Q: The target is a putative Se/S carrier protein-like domain-containing protein from Eubacteriales, possibly a single domain of it: MVYLLTAFRSRAHTLRFYDLLRSYKVNCRVVNTPKEAKVGCGISVKCGPEASGYVNLSLLKTGFPTFIGVFKVTEEGGKKNFLKIF

The starting binder is an antibody Fv: VH: QVQLVQSGAEVRKPGASVTVSCKTSGYTFTDSAIVWVRQAPGQGLEWMGVIDPKDGRTYFAQKFKGRVTLTRDTSTSTVFMELSSLRSDDTAIYYCAREYSDDSDDNYYDALDFWGQGTLVTVSS VL: DIVMTQSPLSLPVTPGEAASISCRSSQSLLTTRGNIYLDWYLQKPGQSPQLLIYLDSNRYTGVPHRFSGSGSGTEFTLKISRVEAEDVGVYYCMQDLDQRTFGQGTKVEIK

Backbone model:
Amino acid sequence: MVYLLTAFRSRAHTLRFYDLLRSYKVNCRVVNTPKEAKVGCGISVKCGPEASGYVNLSLLKTGFPTFIGVFKVTEEGGKKNFLKIF
Amino acid sequence: QVQLVQSGAEVRKPGASVTVSCKTSGYTFTDSAIVWVRQAPGQGLEWMGVIDPKDGRTYFAQKFKGRVTLTRDTSTSTVFMELSSLRSDDTAIYYCAREYSDDSDDNYYDALDFWGQGTLVTVSS
Amino acid sequence: DIVMTQSPLSLPVTPGEAASISCRSSQSLLTTRGNIYLDWYLQKPGQSPQLLIYLDSNRYTGVPHRFSGSGSGTEFTLKISRVEAEDVGVYYCMQDLDQRTFGQGTKVEIK
């Protein structure tokens, strides 16, 4: 299973980013940030890899300076691998 | 009490560059982003960009990409805005403003709650 | 780009009267979570802008209760129930969903 996580230091910026993605009709949700991502406590926006274009567009349009990164998460046999792609 | 104090008025010729400073006090400098907004004479407000003073990350409105640079000095709690390749239509009052974000509960907001006094930049030949 | 359009651009008022300022967005600012990303600022003569209302209807700390905001997805109103002399200035709406864009401003002045 492969998905994207977009993380910000600010909870408010995470929720606003989610709101913008939803305005583009992207299938996404807010999740607790997995501890394995090592980006601190908080929430992130989870979406499928097919949404990467809208994720990039939304990052450009919001310009939230608390942006940490976009992580490609690969899950096999209950183990998760995190790759920071942006 | 939160305060943003900007540097004084500047006069430049077309093609030159200008730097405006914004010194902050009354809060932890790295806790809030600093936004830049300008206002041409007799005109409305125009958003230019933002800097996170914690790590220096910046984002700019498309209109200003390539001409504006935002930097900070954490030791003096100061943000600097440099606008290059000046044109006469860059004549404006330039404001810095603090972006406050409430991350403490379910009542989120971020807004420009404190503003500097403004810096007039005049570009004339 | 989300375009913000204000009306009227000039609003002469008599002190004690109500005033109403409209703002319209080219795209909905109401999200599926129910947030409305619309703020109001006042710029008094010779001063920097000051925050009045955030997220459509919330008064910022210290803002008098005579100011109220309301709106739908694309149409927004700032009301001043009883205008006072200190309320003169230019009022701006700003959307904060997709970048930040301001309306042209509404100048409120005593007639």

Where does it sit?

A: On a helical face that includes target Arg11, Arg16 and Asp19, and on the loops carrying target Arg9 and Pro65. The heavy chain (HC) covers the loops and Arg11, the light chain (LC) covers Asp19 and Lys61, and both reach Arg16. Numbering is sequential along each chain. All structures and binding changes here are computational predictions, not observations.

Q: Each variant is compared with the parent, the best design so far. What do HC R57W and E99G do together?

A: The predicted effect is strongly negative. In the parent, HC Arg57 in CDR-H2 rests against target Pro65 and Phe67 and hydrogen-bonds to the Phe67 backbone, while HC Glu99 in CDR-H3 grazes target His13 and Arg16. The variant cannot be placed reliably, and neither substitution can be blamed alone.

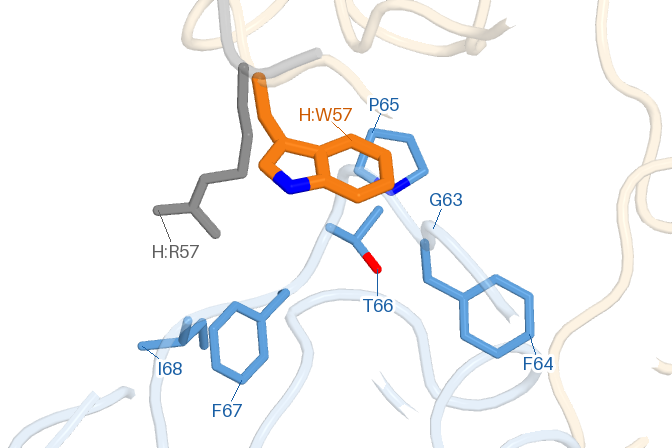
HC R57W overlaid on the parent's pose near target Pro65 and Phe67, with the old side chain gray, the new one orange and target residues blue. In every panel, a dashed line is a polar contact in that particular model; only those that persist from model to model count as bonds in the text.

Q: What about HC Y108P, in CDR-H3?

A: It is superior by the score and becomes the parent. Proline gives up tyrosine's hydrogen bond to target Arg11 but still packs against Arg11, Ala12 and Leu15. HC Glu99 gains a hydrogen bond to target His13, though some LC contacts lapse. A compact, rigid ring may suit this patch and steady the loop.

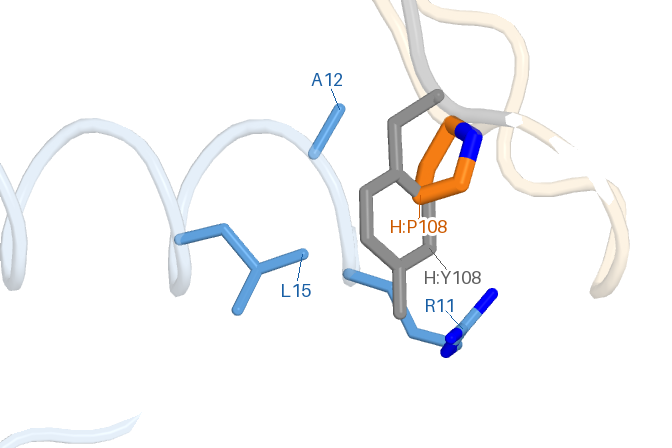
HC Y108P beside target Arg11, Ala12 and Leu15.

Q: And LC D98I, in CDR-L3?

A: This is expected to reduce affinity. Aspartate packs against target Leu20 and forms a salt bridge with Lys61. Isoleucine touches both but cannot pair with the charge, and backbone hydrogen bonds gained nearby apparently fail to compensate.

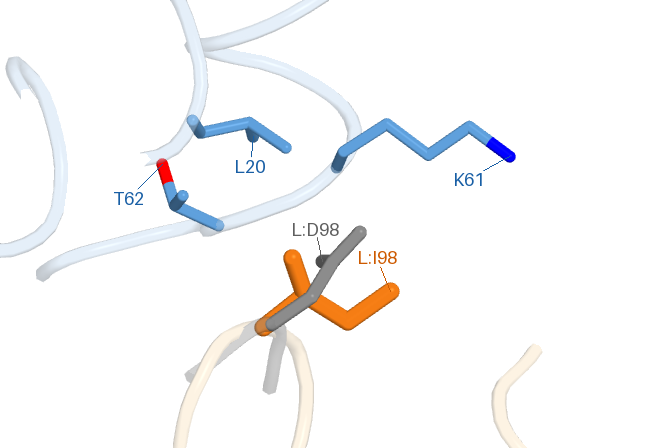
LC D98I near target Leu20, Lys61 and Thr62, with the parent overlaid on the variant's pose.

Q: How does LC D96E, in the same loop, fare?

A: It is inferior by the score. The residue keeps its backbone hydrogen bond to target Arg16 and trades packing there for a salt bridge, which does not explain the decline. The longer side chain may shift the fit, since HC Glu99 loses its hydrogen bond to target His13.

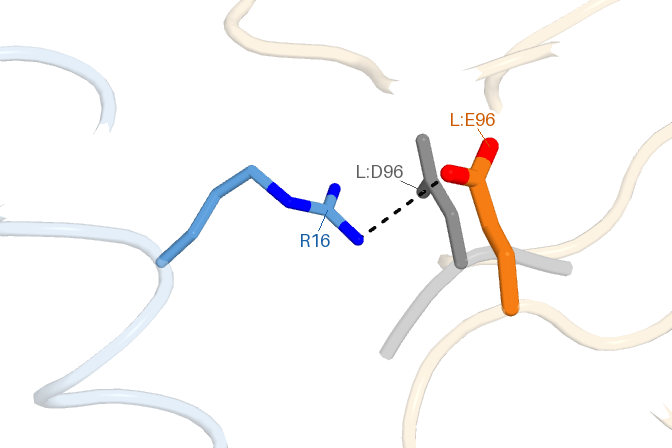
LC D96E beside target Arg16.

Q: What happens with HC P108S?

A: A large drop in affinity is expected. Serine hydrogen-bonds to target Arg11, as tyrosine did, but loses the packing against Arg11, Ala12 and Leu15 that both rings provide. That suggests nonpolar contact matters more here than the hydrogen bond.

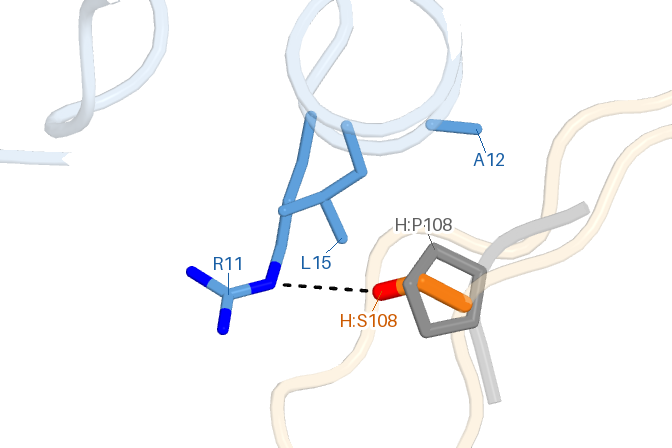
HC P108S with target Arg11, Ala12 and Leu15.

Q: And HC D105L, also in CDR-H3?

A: The variant is far inferior by the score. Aspartate forms a salt bridge with target Arg11, whereas leucine hardly reaches it, and the hydrogen bond from HC Glu99 to target His13 disappears. An acidic side chain probably suits these positively charged surroundings better.

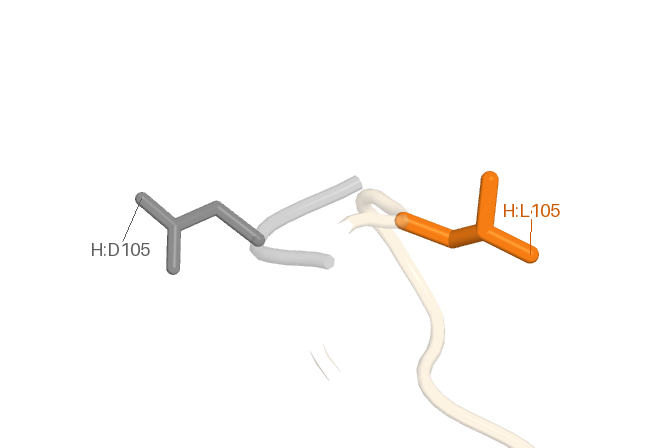
HC D105L, with the parent overlaid on the variant's pose and no target residue close enough to draw.

Q: What does LC D98V do?

A: Its predicted effect is negative. Like isoleucine, valine lies against target Leu20 and Lys61 without the salt bridge. Both results suggest that nonpolar contact cannot replace this carboxylate.

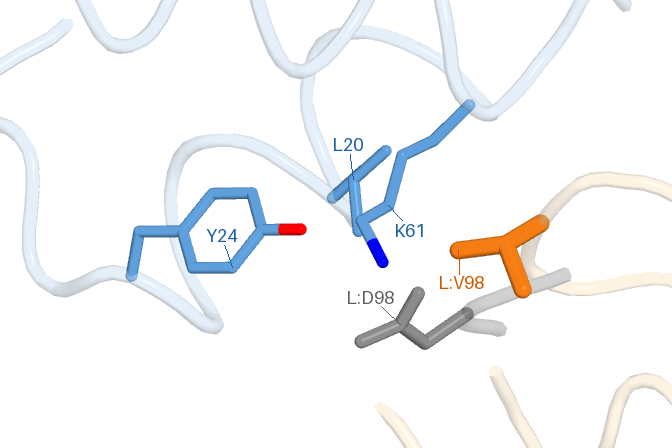
LC D98V near target Leu20, Tyr24 and Lys61.

Q: What about HC D103Y, in CDR-H3?

A: That is expected to reduce affinity. Aspartate hydrogen-bonds to target Ser10 and to the backbone of Arg11 and Ala12, while tyrosine keeps only the packing against Ser10 and Arg11. A helix begins here, and its exposed backbone NH groups likely favor a small, negatively charged acceptor.

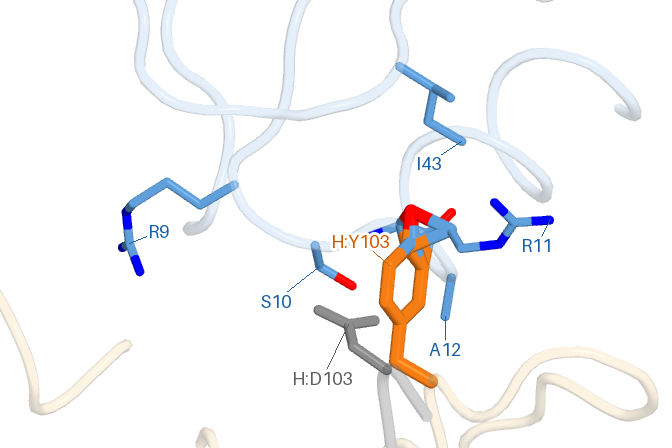
HC D103Y beside target Ser10, Arg11 and Ala12.

Q: And HC K54Y, in CDR-H2?

A: The predicted effect is positive, and this variant becomes the parent. Lysine puts a positive charge close to target Arg9, whereas tyrosine packs against that arginine. The gain plausibly comes from removing repulsion and adding an aromatic surface.

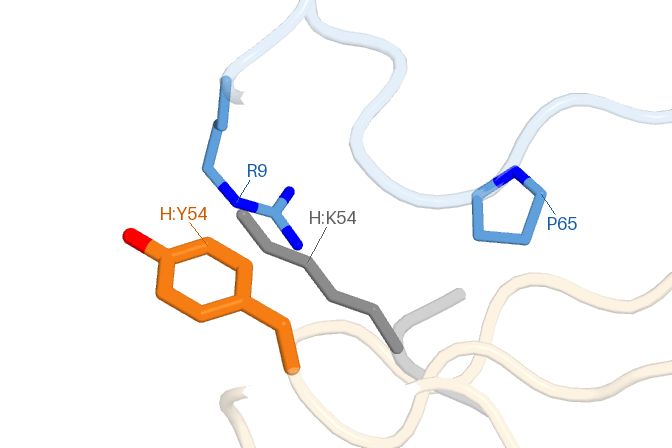
HC K54Y near target Arg9 and Pro65.

Q: How does LC R33I, in CDR-L1, compare?

A: It is much inferior by the score. Both residues pack against target Leu15, Tyr18 and Asp19, but only arginine forms a salt bridge with Asp19. The loop makes new hydrogen bonds to Asp19, including one from isoleucine's backbone, yet these seem a poor replacement for the charge pair.

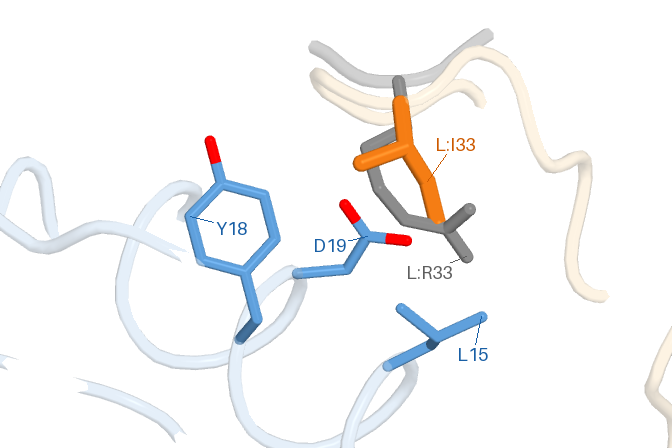
LC R33I against target Leu15, Tyr18 and Asp19.

Q: And LC T31R, in that same loop?

A: This is expected to reduce affinity sharply. Threonine rests on target Asp19; arginine also reaches Ser23 but forms no salt bridge. HC Asp103 loses a backbone hydrogen bond with target Arg11, so the extra bulk may disturb the fit, though the contacts leave the size of the drop unexplained.

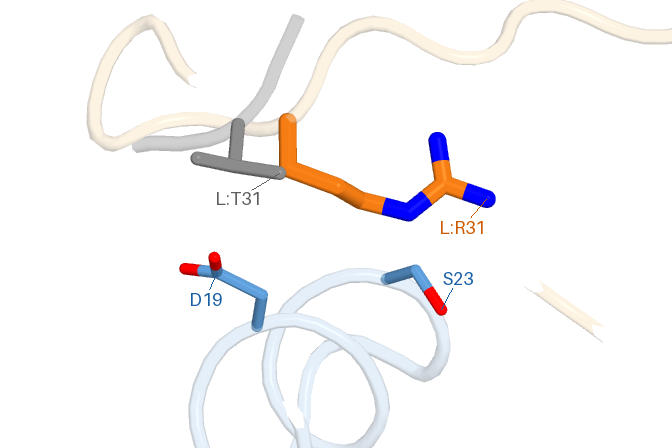
LC T31R beside target Asp19 and Ser23.

Q: What about HC S101L with D105E, both in CDR-H3?

A: The pair is expected to enhance affinity and is carried forward. HC Ser101 only skims target Ser10, Ala12 and His13, whereas leucine packs against His13, and HC Asp110 gains a hydrogen bond to that histidine. HC Asp105, in this parent, hydrogen-bonds through its backbone to target Arg11; glutamate makes little contact but retains the charge. The added packing may help, but neither substitution can be credited separately.

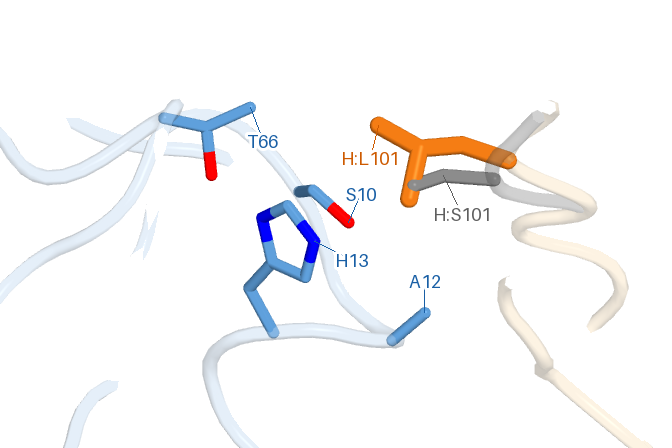
HC S101L near target Ser10, Ala12 and His13.

Q: What does HC R57K do?

A: The predicted effect is neutral, so the parent stays. HC Arg57 now only brushes target Phe67 and Ile68, and lysine does likewise with the same charge.

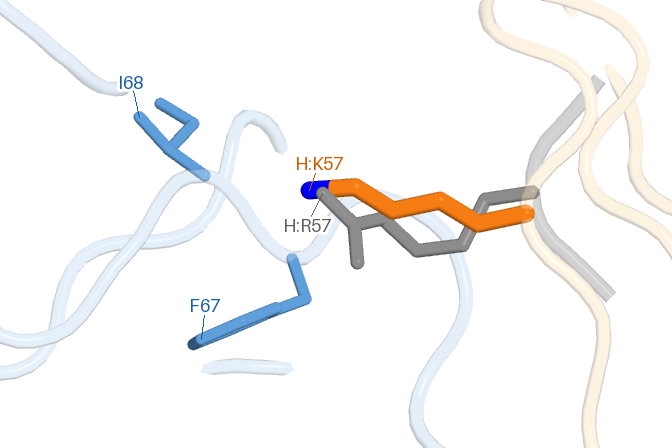
HC R57K near target Phe67 and Ile68.

Q: And LC T32I, in CDR-L1?

A: It is about level by the score and is not kept. Isoleucine packs against target Tyr18 and Arg22, which threonine scarcely reaches, but HC Asp52 loses its packing against target Pro65. The changes may offset each other.

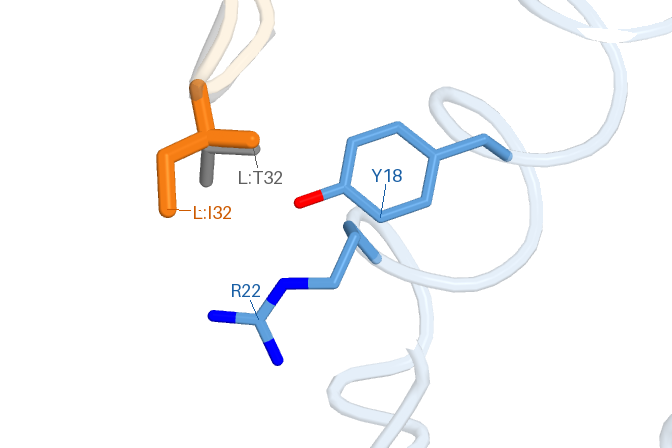
LC T32I beside target Tyr18 and Arg22.

Q: What if HC R57K is combined with LC N35K, in CDR-L1?

A: Affinity is expected to stay about the same, and the parent remains. HC residue 57 is still peripheral, and LC Lys35, like asparagine, only grazes target Asp19 without pairing with it. HC Glu99 loses a salt bridge to target Arg16, at no evident net cost.

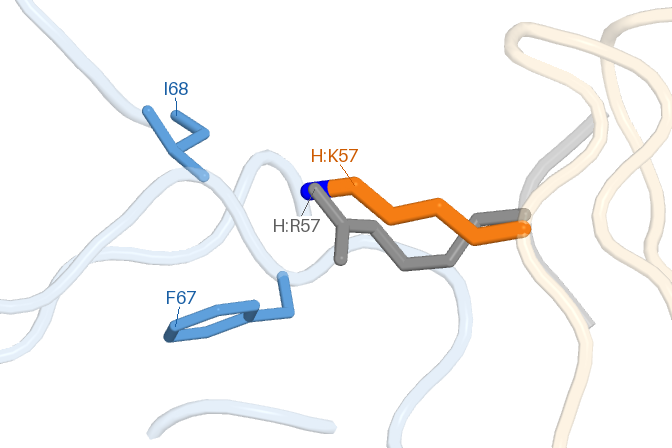
HC R57K, from the double variant, near target Phe67 and Ile68.

Q: And HC A33P, in CDR-H1?

A: The predicted effect is negligible, so it is not adopted. Alanine and proline both pack against target Pro65. HC Arg57 and Tyr59 gain contact with Pro65 too, without apparent benefit.

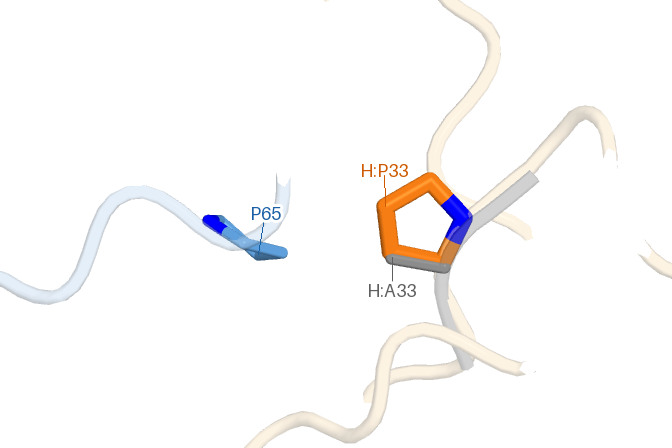
HC A33P against target Pro65.

Q: Which design is best overall?

A: The one carrying HC K54Y, S101L, D105E and Y108P, with LC unchanged. It is far superior to the start by the score, and its predicted interface is moderately confident.

Its sequence is: VH: QVQLVQSGAEVRKPGASVTVSCKTSGYTFTDSAIVWVRQAPGQGLEWMGVIDPYDGRTYFAQKFKGRVTLTRDTSTSTVFMELSSLRSDDTAIYYCAREYLDDSEDNPYDALDFWGQGTLVTVSS VL: DIVMTQSPLSLPVTPGEAASISCRSSQSLLTTRGNIYLDWYLQKPGQSPQLLIYLDSNRYTGVPHRFSGSGSGTEFTLKISRVEAEDVGVYYCMQDLDQRTFGQGTKVEIK

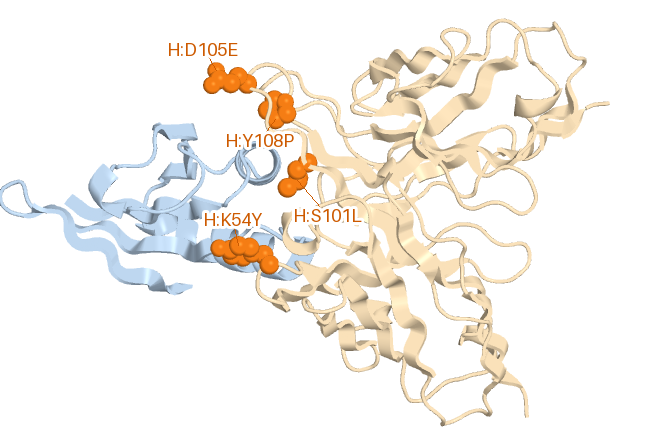
The final complex, with the target pale blue, the binder pale orange and side chains that differ from the start as orange spheres.

Q: What does this target want from a binder?

A: The predictions favor acidic side chains along its basic face: HC Asp103 at the helix start by target Ser10, HC Glu99 and Asp110 at target His13 and Arg16, and an acid at HC 105 near target Arg11. They also favor LC Asp98, which ends up hydrogen-bonding to target Tyr24 and Thr62. Target Asp19 calls for LC Arg33's positive charge, supported by LC Tyr37.

Packing complements these charges: tyrosine at HC 54 against target Arg9, proline at HC 108 against target Ala12 and Leu15, and possibly leucine at HC 101 against target His13.

The predictions argue against lysine beside target Arg9, serine at HC 108, longer side chains at LC 31 and 96, and trading the charges at HC 103, HC 105, LC 33 or LC 98 for hydrophobic bulk.